Client: My target is an HMA domain-containing protein from Pentapetalae: MANVVEVKVGLHCEDCIKKILKAIKKIEDIETYNVDTQLNKVMVTGNVTTEQVIRVLQKIGKNATAWEDAETNK

The starting nanobody is: QLQLVESGGGLVQAGGSMRLSCAASGFSLDLEDGWHRQAPGKQRELVAKIVGGDTDYDDSVKGRFTISRDNTKNTVYLQMNSLKVEDTAVYYCAADPFVGTQISPYWGQGTQVTVSS

Here is the predicted structure of the unmutated complex.
């Protein structure tokens, strides 16, 4: 099943962006992705879950939150 | 507008070498660039990529293929040595260009590599 996963994560430097892209692209069942550097948002589609994406980013030292949680919290 | 143009493919005998080039227009190759391939009847697979100066290779090509980038020419290369018949495929250049403030994958048209025994 293809899901749309959106997370908020810091995208304020090129090294951060490159590391995040590398980590995301290692997820096996990805169809596509988009990185929005103004919104600090990473979108991934495919047979993936928000928990998987957050865990992958945590392993490279990046704190990510589900996009919906970021919008509903201070 | 945005273009990735592959060149350098063709016919080569097994054991030979070949260098592919991928020139980018309309964007910079500063983020992540790579090569994929698709053999007849198979799915497209990653061959090699560069991310922030780090290289990554599929196990089937490690030690034989080398990816490199020339930022002054905005071009990515794939040096292929010790070619095998199973390396026969269409090779695609891929990049992650900025479109405005967003980054998404972009693909070239592909170049045929045929390795004969």
């Amino acid at each position: 099943m293809a899901n749309v996963v959106e997370v908020k994560v810091g995208l304020h430097c090129e090294d951060c962006i490159k590391k995040i892209l590398k980590a995301i692209k290692k997820i096996e069942d990805i169809e596509t992705y988009n990185v929005d550097t103004q919104l600090n948002k990473v979108m991934v589609t495919g047979n993936v879950t928000t928990e998987q994406v957050i865990r992958v980013l945590q392993k490279i030292g990046k704190n990510a939150t589900a996009w919906e949680d970021a919008e509903t919290n201070k | 507008q945005l273009q990735l143009v592959e060149s350098g493919g063709g016919l080569v005998q097994a054991g030979g070498s070949m260098r592919l080039s991928c020139a980018a227009s309309g964007f910079s190759l500063d983020l992540e660039d790579g090569w994929h391939r698709q053999a007849p009847g198979k799915q497209r697979e990653l061959v090699a990529k560069i991310v922030g100066g780090d290289t990554d290779y599929d196990d089937s090509v490690k030690g034989r293929f080398t990816i490199s980038r020339d930022n002054t020419k905005n071009t990515v290369y794939l040096q292929m040595n010790s070619l095998k018949v199973e390396d026969t495929a269409v090779y695609y250049c891929a990049a992650d260009p900025f479109v405005g403030t967003q980054i998404s994958p972009y693909w070239g048209q592909g170049t045929q590599v045929t390795v004969s025994s």

Where do they meet?

Consultant: Numbering each chain sequentially, with no antibody scheme, the target site spans helix residues Ile17, Lys18, Leu21, Lys22 and Lys25, a strand from Thr32 to Asp36, and loop residues Thr37 and Gln38. The binder's CDR3 runs along the strand and reaches the helix, which CDR1 also touches. All structures and outcomes here are computed, not measured, with each effect inferred by comparing predicted interfaces. Each trial is made from and judged against the best design so far, called the template.

Client: What happens with Lys49 to Glu plus Gly52 to Ala, in CDR2?

Consultant: Lys49 has no stable target contact, and Gly52 grazes the target's Lys18. Predicted affinity is about unchanged, so neither swap is kept. Glu49 forms a salt bridge with target Lys25, Ala52 still grazes Lys18, and binder Glu32 gains contacts with target Leu21 and the Lys22 backbone. Extra contacts need not bring a net benefit.

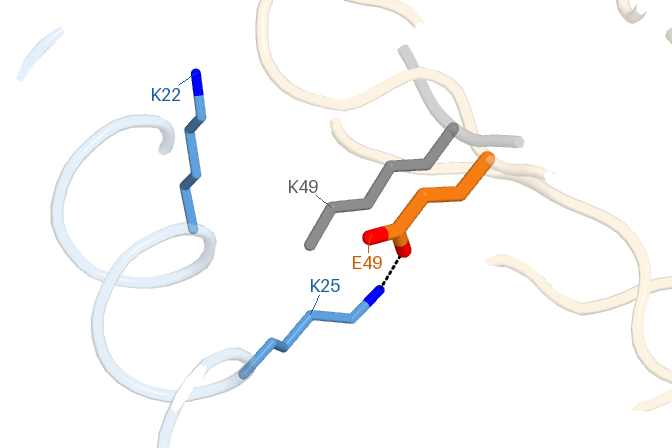
Lys49 to Glu is shown with target Lys22 and Lys25, the old side chain in gray, the new in orange and the target residues in blue. Throughout, dashed lines are the polar contacts of just the one model drawn; some don't hold up in repeat predictions, and the text doesn't count them.

Client: And Ile103 to Gln, in CDR3?

Consultant: Ile103 rests against the target's Leu21 and Val35 and shares a backbone hydrogen bond with Val35. The variant is predicted to bind far worse. It has no reliable pose, but a polar amide probably suits this hydrophobic patch poorly.

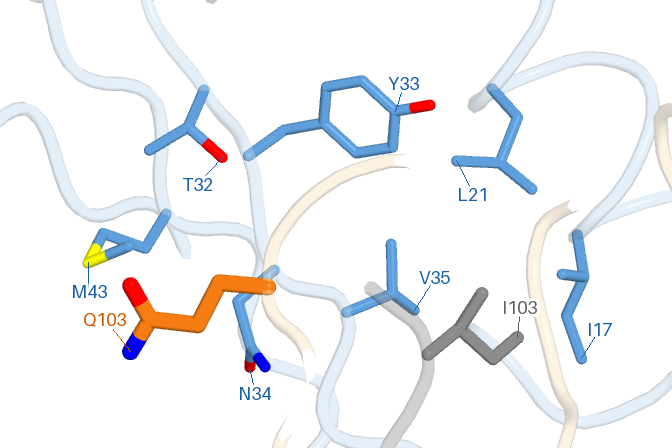
Ile103 to Gln is laid onto the template's pose, with target Ile17, Leu21, Thr32 through Val35, and Met43.

Client: What about Val51 to Glu, in CDR2?

Consultant: Val51 only brushes the target's Lys18. Predicted affinity rises, and Glu51 enters the template. It lightly touches target Lys18 and Lys22, so general charge attraction may be the reason, although no salt bridge appears. Meanwhile, binder Glu32 and Phe98 stop packing against target Lys25 and Thr37, respectively.

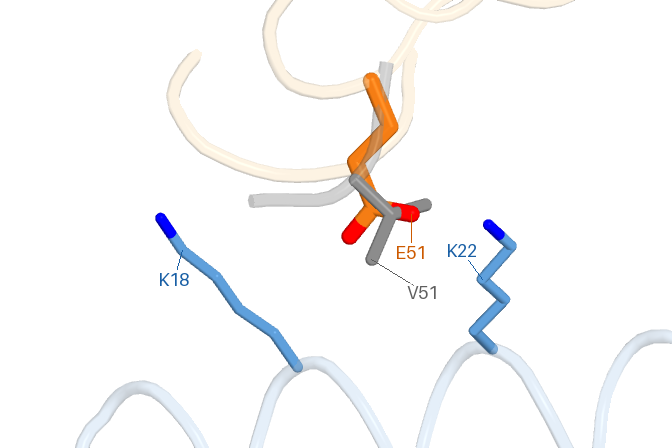
Val51 to Glu appears beside target Lys18 and Lys22.

Client: How does Thr101 to His fare, in CDR3?

Consultant: Thr101 hydrogen-bonds through its backbone to the target's Thr37. The variant is about level by the score, so Thr101 stays. His101 keeps those bonds, as main-chain contacts can outlast a side-chain swap, and adds packing and a hydrogen bond with target Gln38, to no evident advantage.

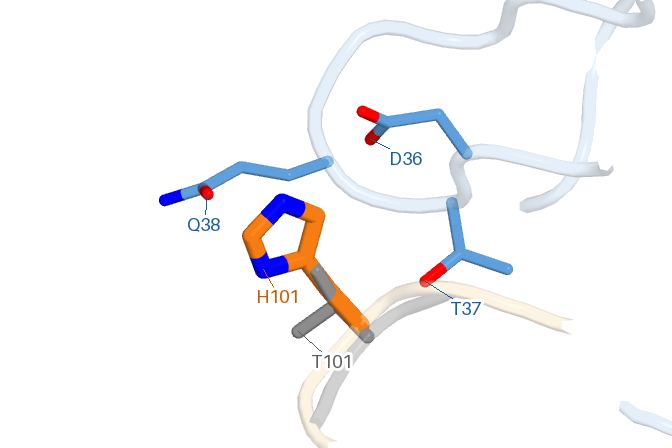
Thr101 to His is drawn with target Asp36, Thr37 and Gln38.

Client: Suppose we pair Glu51 to Arg with Asp54 to Asn, both in CDR2?

Consultant: Glu51 skims the target's Lys18 and Lys22, while Asp54 has no lasting contact. Predicted affinity falls sharply, and the binder cannot be placed with confidence. Removing two negative charges and adding a positive one near a lysine-rich helix is plausibly unfavorable, but the swaps' effects cannot be separated.

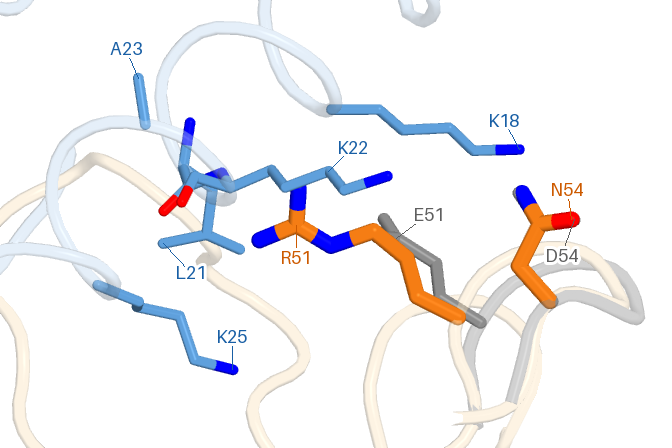
Glu51 to Arg and Asp54 to Asn are laid onto the template's pose, with target Lys18, Leu21, Lys22, Ala23 and Lys25.

Client: What does Gly100 to Arg do?

Consultant: Gly100 sits in CDR3 without consistently touching the target. The variant is predicted to bind better, so Arg100 is carried forward. Arg100 makes no stable contact either, but binder Phe98 now packs against target Ile17 and Thr37. Replacing a flexible glycine may settle the loop in a useful shape.

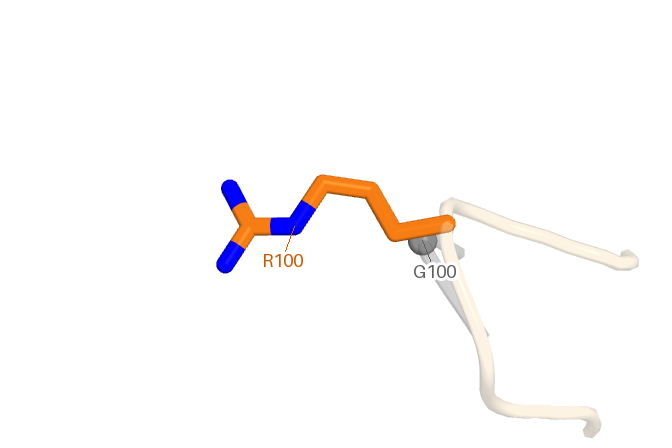
Gly100 to Arg is shown with no target residue close enough to draw.

Client: And Pro105 to Leu, further along CDR3?

Consultant: Pro105 lies against the target's Tyr33. This swap is predicted to impair binding severely. Leu105 still packs there and adds a backbone hydrogen bond, but binder Leu31, Phe98 and Ile103 lose their packing against target Lys18, Ile17 and Val35, respectively. Proline's rigid ring may position the loop for the wider interface.

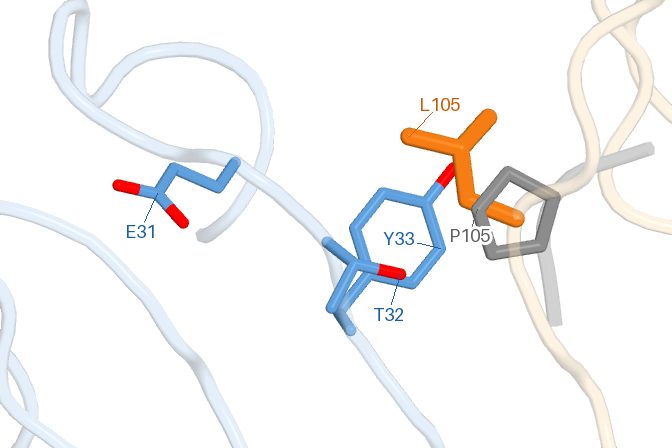
Pro105 to Leu appears with target Glu31, Thr32 and Tyr33.

Client: What about its neighbor, Ser104 to Leu?

Consultant: Ser104 hydrogen-bonds to the target's Asn34. The result is far inferior by the score. Leu104 merely grazes target Tyr33, binder Gln102 trades its hydrogen bond with target Asn34 for one with Asp36, and packing on target Ile17 and Leu21 is lost. A small polar side chain seems to fit this spot better.

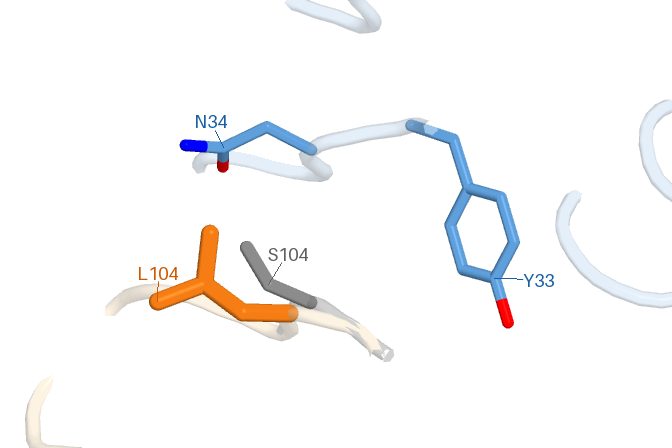
Ser104 to Leu is drawn beside target Tyr33 and Asn34.

Client: How about Ile103 to Val?

Consultant: Ile103 still covers the target's Leu21 and Val35. Predicted affinity falls. Val103 retains the Leu21 contact and the backbone bond, but no longer packs against Val35. Together with the glutamine result, this suggests the position needs both hydrophobicity and reach.

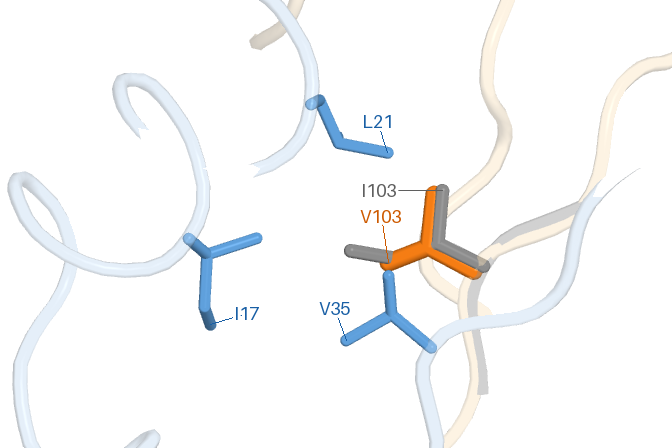
Ile103 to Val is shown with target Ile17, Leu21 and Val35.

Client: What comes of Gln102 to Arg, also in CDR3?

Consultant: Gln102 hydrogen-bonds to the target's Asn34 and leans on Asp36. The variant is predicted to bind much worse, and no dependable pose emerges. Arginine might look like a partner for that aspartate, but the shorter, neutral amide probably matches the strand better.

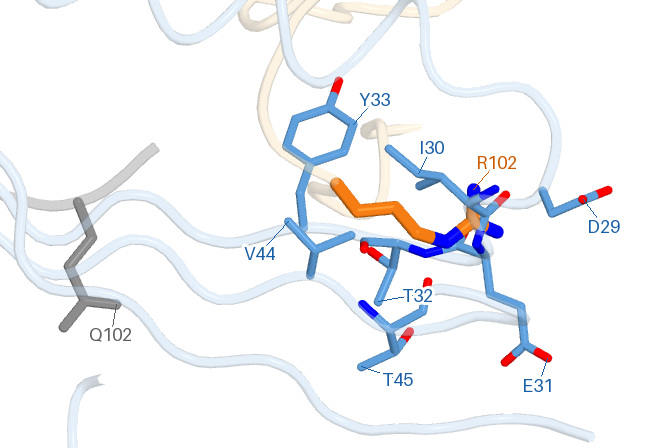
Gln102 to Arg is laid onto the template's pose, with target Asp29 through Tyr33, Val44 and Thr45.

Client: And Glu51 to Ser?

Consultant: Glu51 has only glancing contact with the target's Lys18 and Lys22. Predicted affinity falls steeply, leaving the pose uncertain. Lost charge attraction may contribute, but such light contacts do not explain so large an effect.

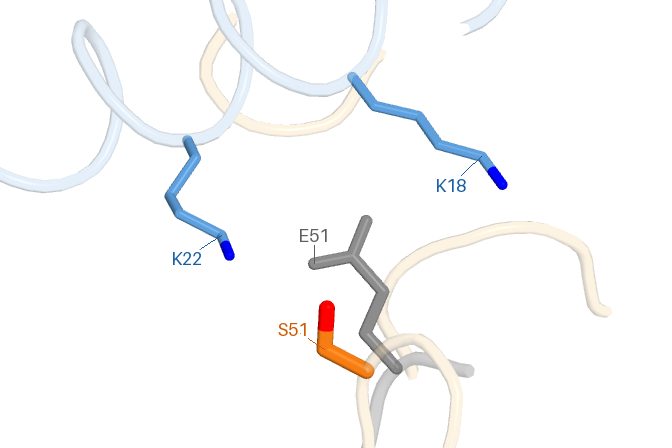
Glu51 to Ser is laid onto the template's pose beside target Lys18 and Lys22.

Client: What about Asp96 to Thr, in CDR3?

Consultant: Asp96 forms a salt bridge with the target's Lys25, and both hydrogen-bonds to and packs against Tyr33. By the score, the variant is far inferior. Its placement is unreliable, but neutral threonine presumably cannot replace a carboxylate that engages helix and strand at once.

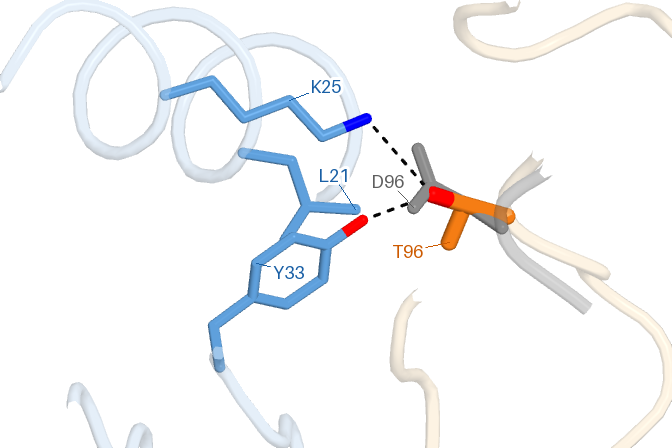
Asp96 to Thr appears with target Leu21, Lys25 and Tyr33.

Client: How does Pro105 to Tyr compare with the template?

Consultant: Pro105's partner is again the target's Tyr33. The swap is predicted to impair binding greatly, with no trustworthy pose to inspect. As with leucine, a larger side chain seems no substitute for proline's compact shape and backbone restraint.

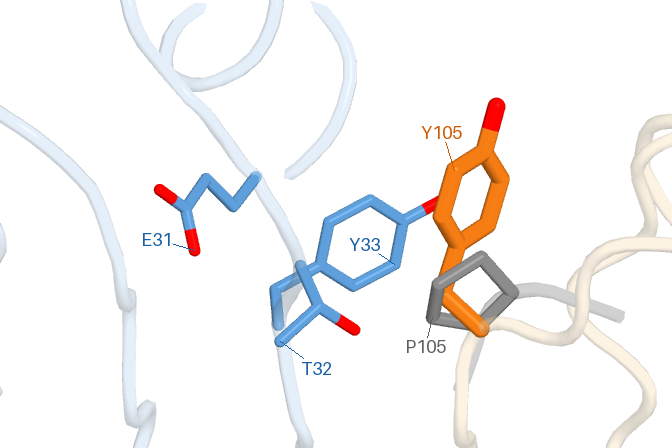
Pro105 to Tyr is drawn with target Glu31, Thr32 and Tyr33.

Client: What if Glu51 to Ser comes with Thr101 to His?

Consultant: Glu51 brushes the target's Lys18 and Lys22, while Thr101 bonds to target Thr37 and, in this template, packs against Gln38. Predicted affinity holds about steady, and the template stands. Ser51 has no stable contact, while His101 keeps threonine's contacts and adds a hydrogen bond to Gln38. Since Ser51 alone is very costly, histidine appears to compensate here, perhaps through that bond. A swap's value can depend on its background.

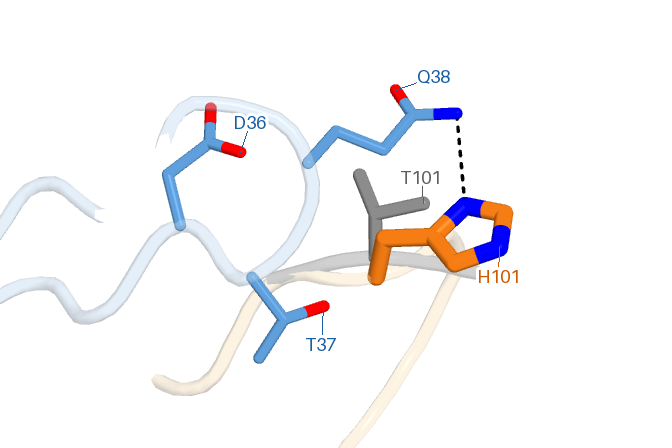
Thr101 to His appears with target Asp36, Thr37 and Gln38.

Client: And Phe98 to Leu, in CDR3?

Consultant: Phe98 packs against the target's Ile17 and Thr37. The variant is predicted to bind worse. Leu98 only just reaches Thr37, and binder Ser104 loses its hydrogen bond to target Asn34. The larger aromatic ring probably spans a gap that leucine cannot.

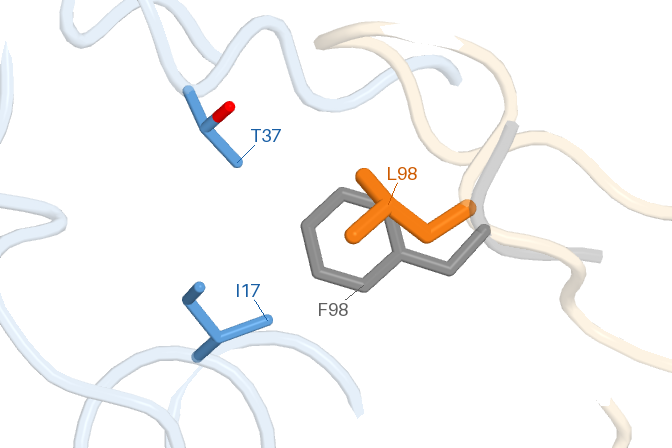
Phe98 to Leu is shown with target Ile17 and Thr37.

Client: In CDR1, what does Leu31 to Arg do?

Consultant: Leu31 rests on the target's Lys18. Predicted affinity falls. Arg31 just grazes target Leu21, and despite some new contacts along the strand, packing on target Ile17 and Val35 is lost. Leucine likely suits lysine's hydrocarbon stem, whereas arginine brings a like charge.

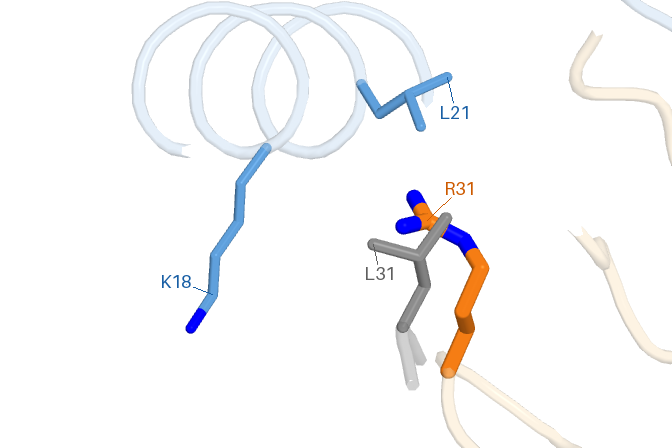
Leu31 to Arg appears beside target Lys18 and Leu21.

Client: What about Leu31 to Ser with Glu32 to Asp?

Consultant: Leu31 packs against the target's Lys18, and Glu32 forms a salt bridge with target Lys25. This pair is predicted to bind far worse. Neither new residue holds a contact, and binder Phe98 leaves target Ile17. Both side chains may be too short to reach the helix, though their individual shares are unknown.

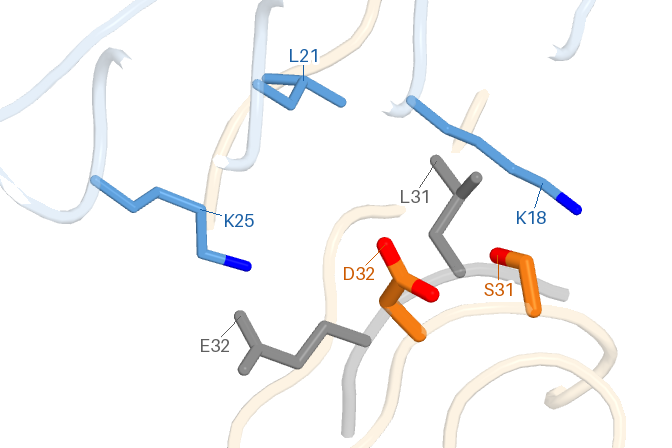
Leu31 to Ser and Glu32 to Asp are drawn with target Lys18, Leu21 and Lys25.

Client: And Asp33 to Thr, in CDR1, with Thr101 to His?

Consultant: Binder Asp33 has no persistent target contact, while Thr101 touches the target's Thr37 and Gln38. The combination is superior by the score, and both swaps join the template. Thr33 also lacks a stable contact, His101 keeps threonine's contacts, and binder Ser104 gains a hydrogen bond to the backbone of target Tyr33. CDR3 may sit better along the strand, but neither swap is tried alone on this template, so neither gets sole credit.

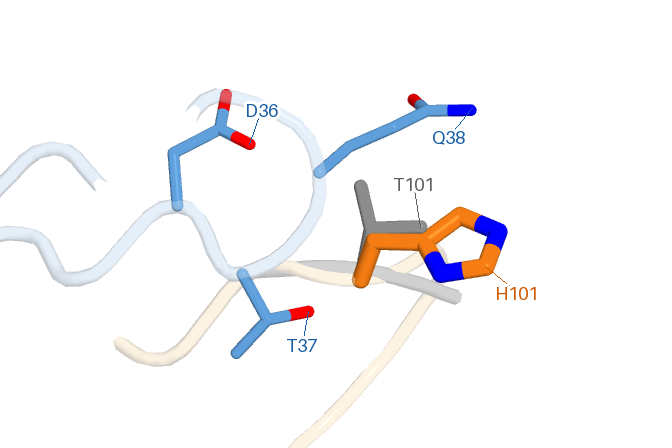
Thr101 to His is shown beside target Asp36, Thr37 and Gln38.

Client: What happens with Leu31 to Tyr plus Ile103 to Thr?

Consultant: Leu31 contacts the target's Lys18, and Ile103 sits on target Leu21 and Val35. Predicted affinity falls a long way, and the pose is unresolved. A smaller, more polar residue at 103 would fit the earlier losses there, but Tyr31 may also contribute.

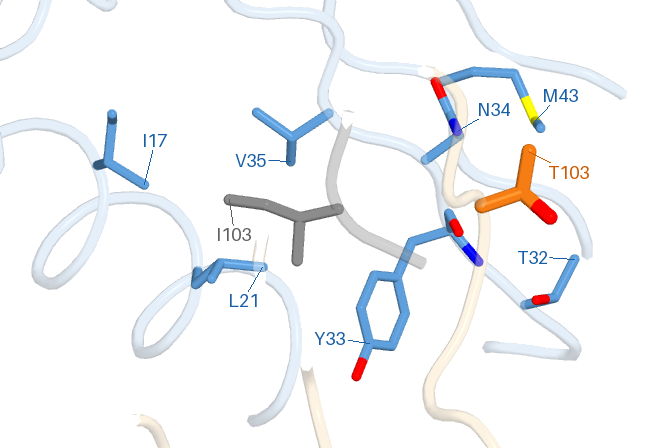
Ile103 to Thr is laid onto the template's pose, with target Ile17, Leu21, Thr32 through Val35, and Met43.

Client: Which design is best overall?

Consultant: It carries Asp33 to Thr, Val51 to Glu, Gly100 to Arg and Thr101 to His: QLQLVESGGGLVQAGGSMRLSCAASGFSLDLETGWHRQAPGKQRELVAKIEGGDTDYDDSVKGRFTISRDNTKNTVYLQMNSLKVEDTAVYYCAADPFVRHQISPYWGQGTQVTVSS

It is predicted to bind far better than the start, with a confidently modelled interface.

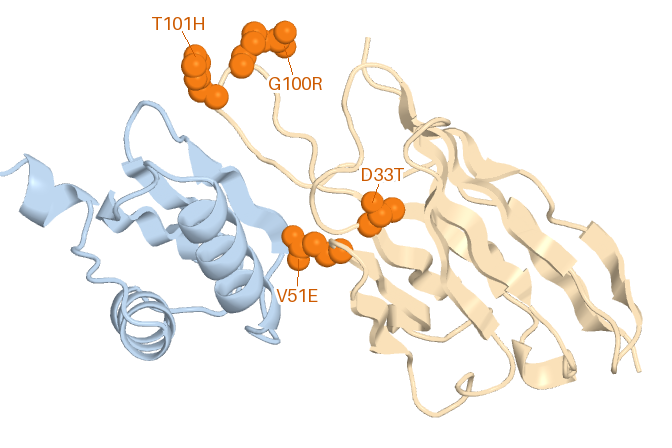
The whole final complex is shown with the target pale blue, the binder pale orange and the side chains that differ from the start as orange spheres.

Client: So what does this target want from a binder?

Consultant: The predictions favor a CDR3 whose backbone pairs with target Val35 and Thr37. It does best with hydrophobic Ile103 on target Leu21 and Val35, aromatic Phe98 on target Ile17 and Thr37, and compact Pro105 on target Tyr33, while polar Gln102 and Ser104 hydrogen-bond to target Asn34.

At the helix, they favor acidic Asp96 and Glu32 for target Lys25, nonpolar Leu31 against target Lys18, and Glu51 nearby, although His101 can offset its loss. Arg100 and the Thr33 and His101 pair are favored too, possibly through loop shape.

They argue against positive charge facing the target's lysines, shorter or more polar replacements for the hydrophobic contacts, and bulkier residues at binder positions 102, 104 and 105. An added contact is worth little if the surrounding packing loosens.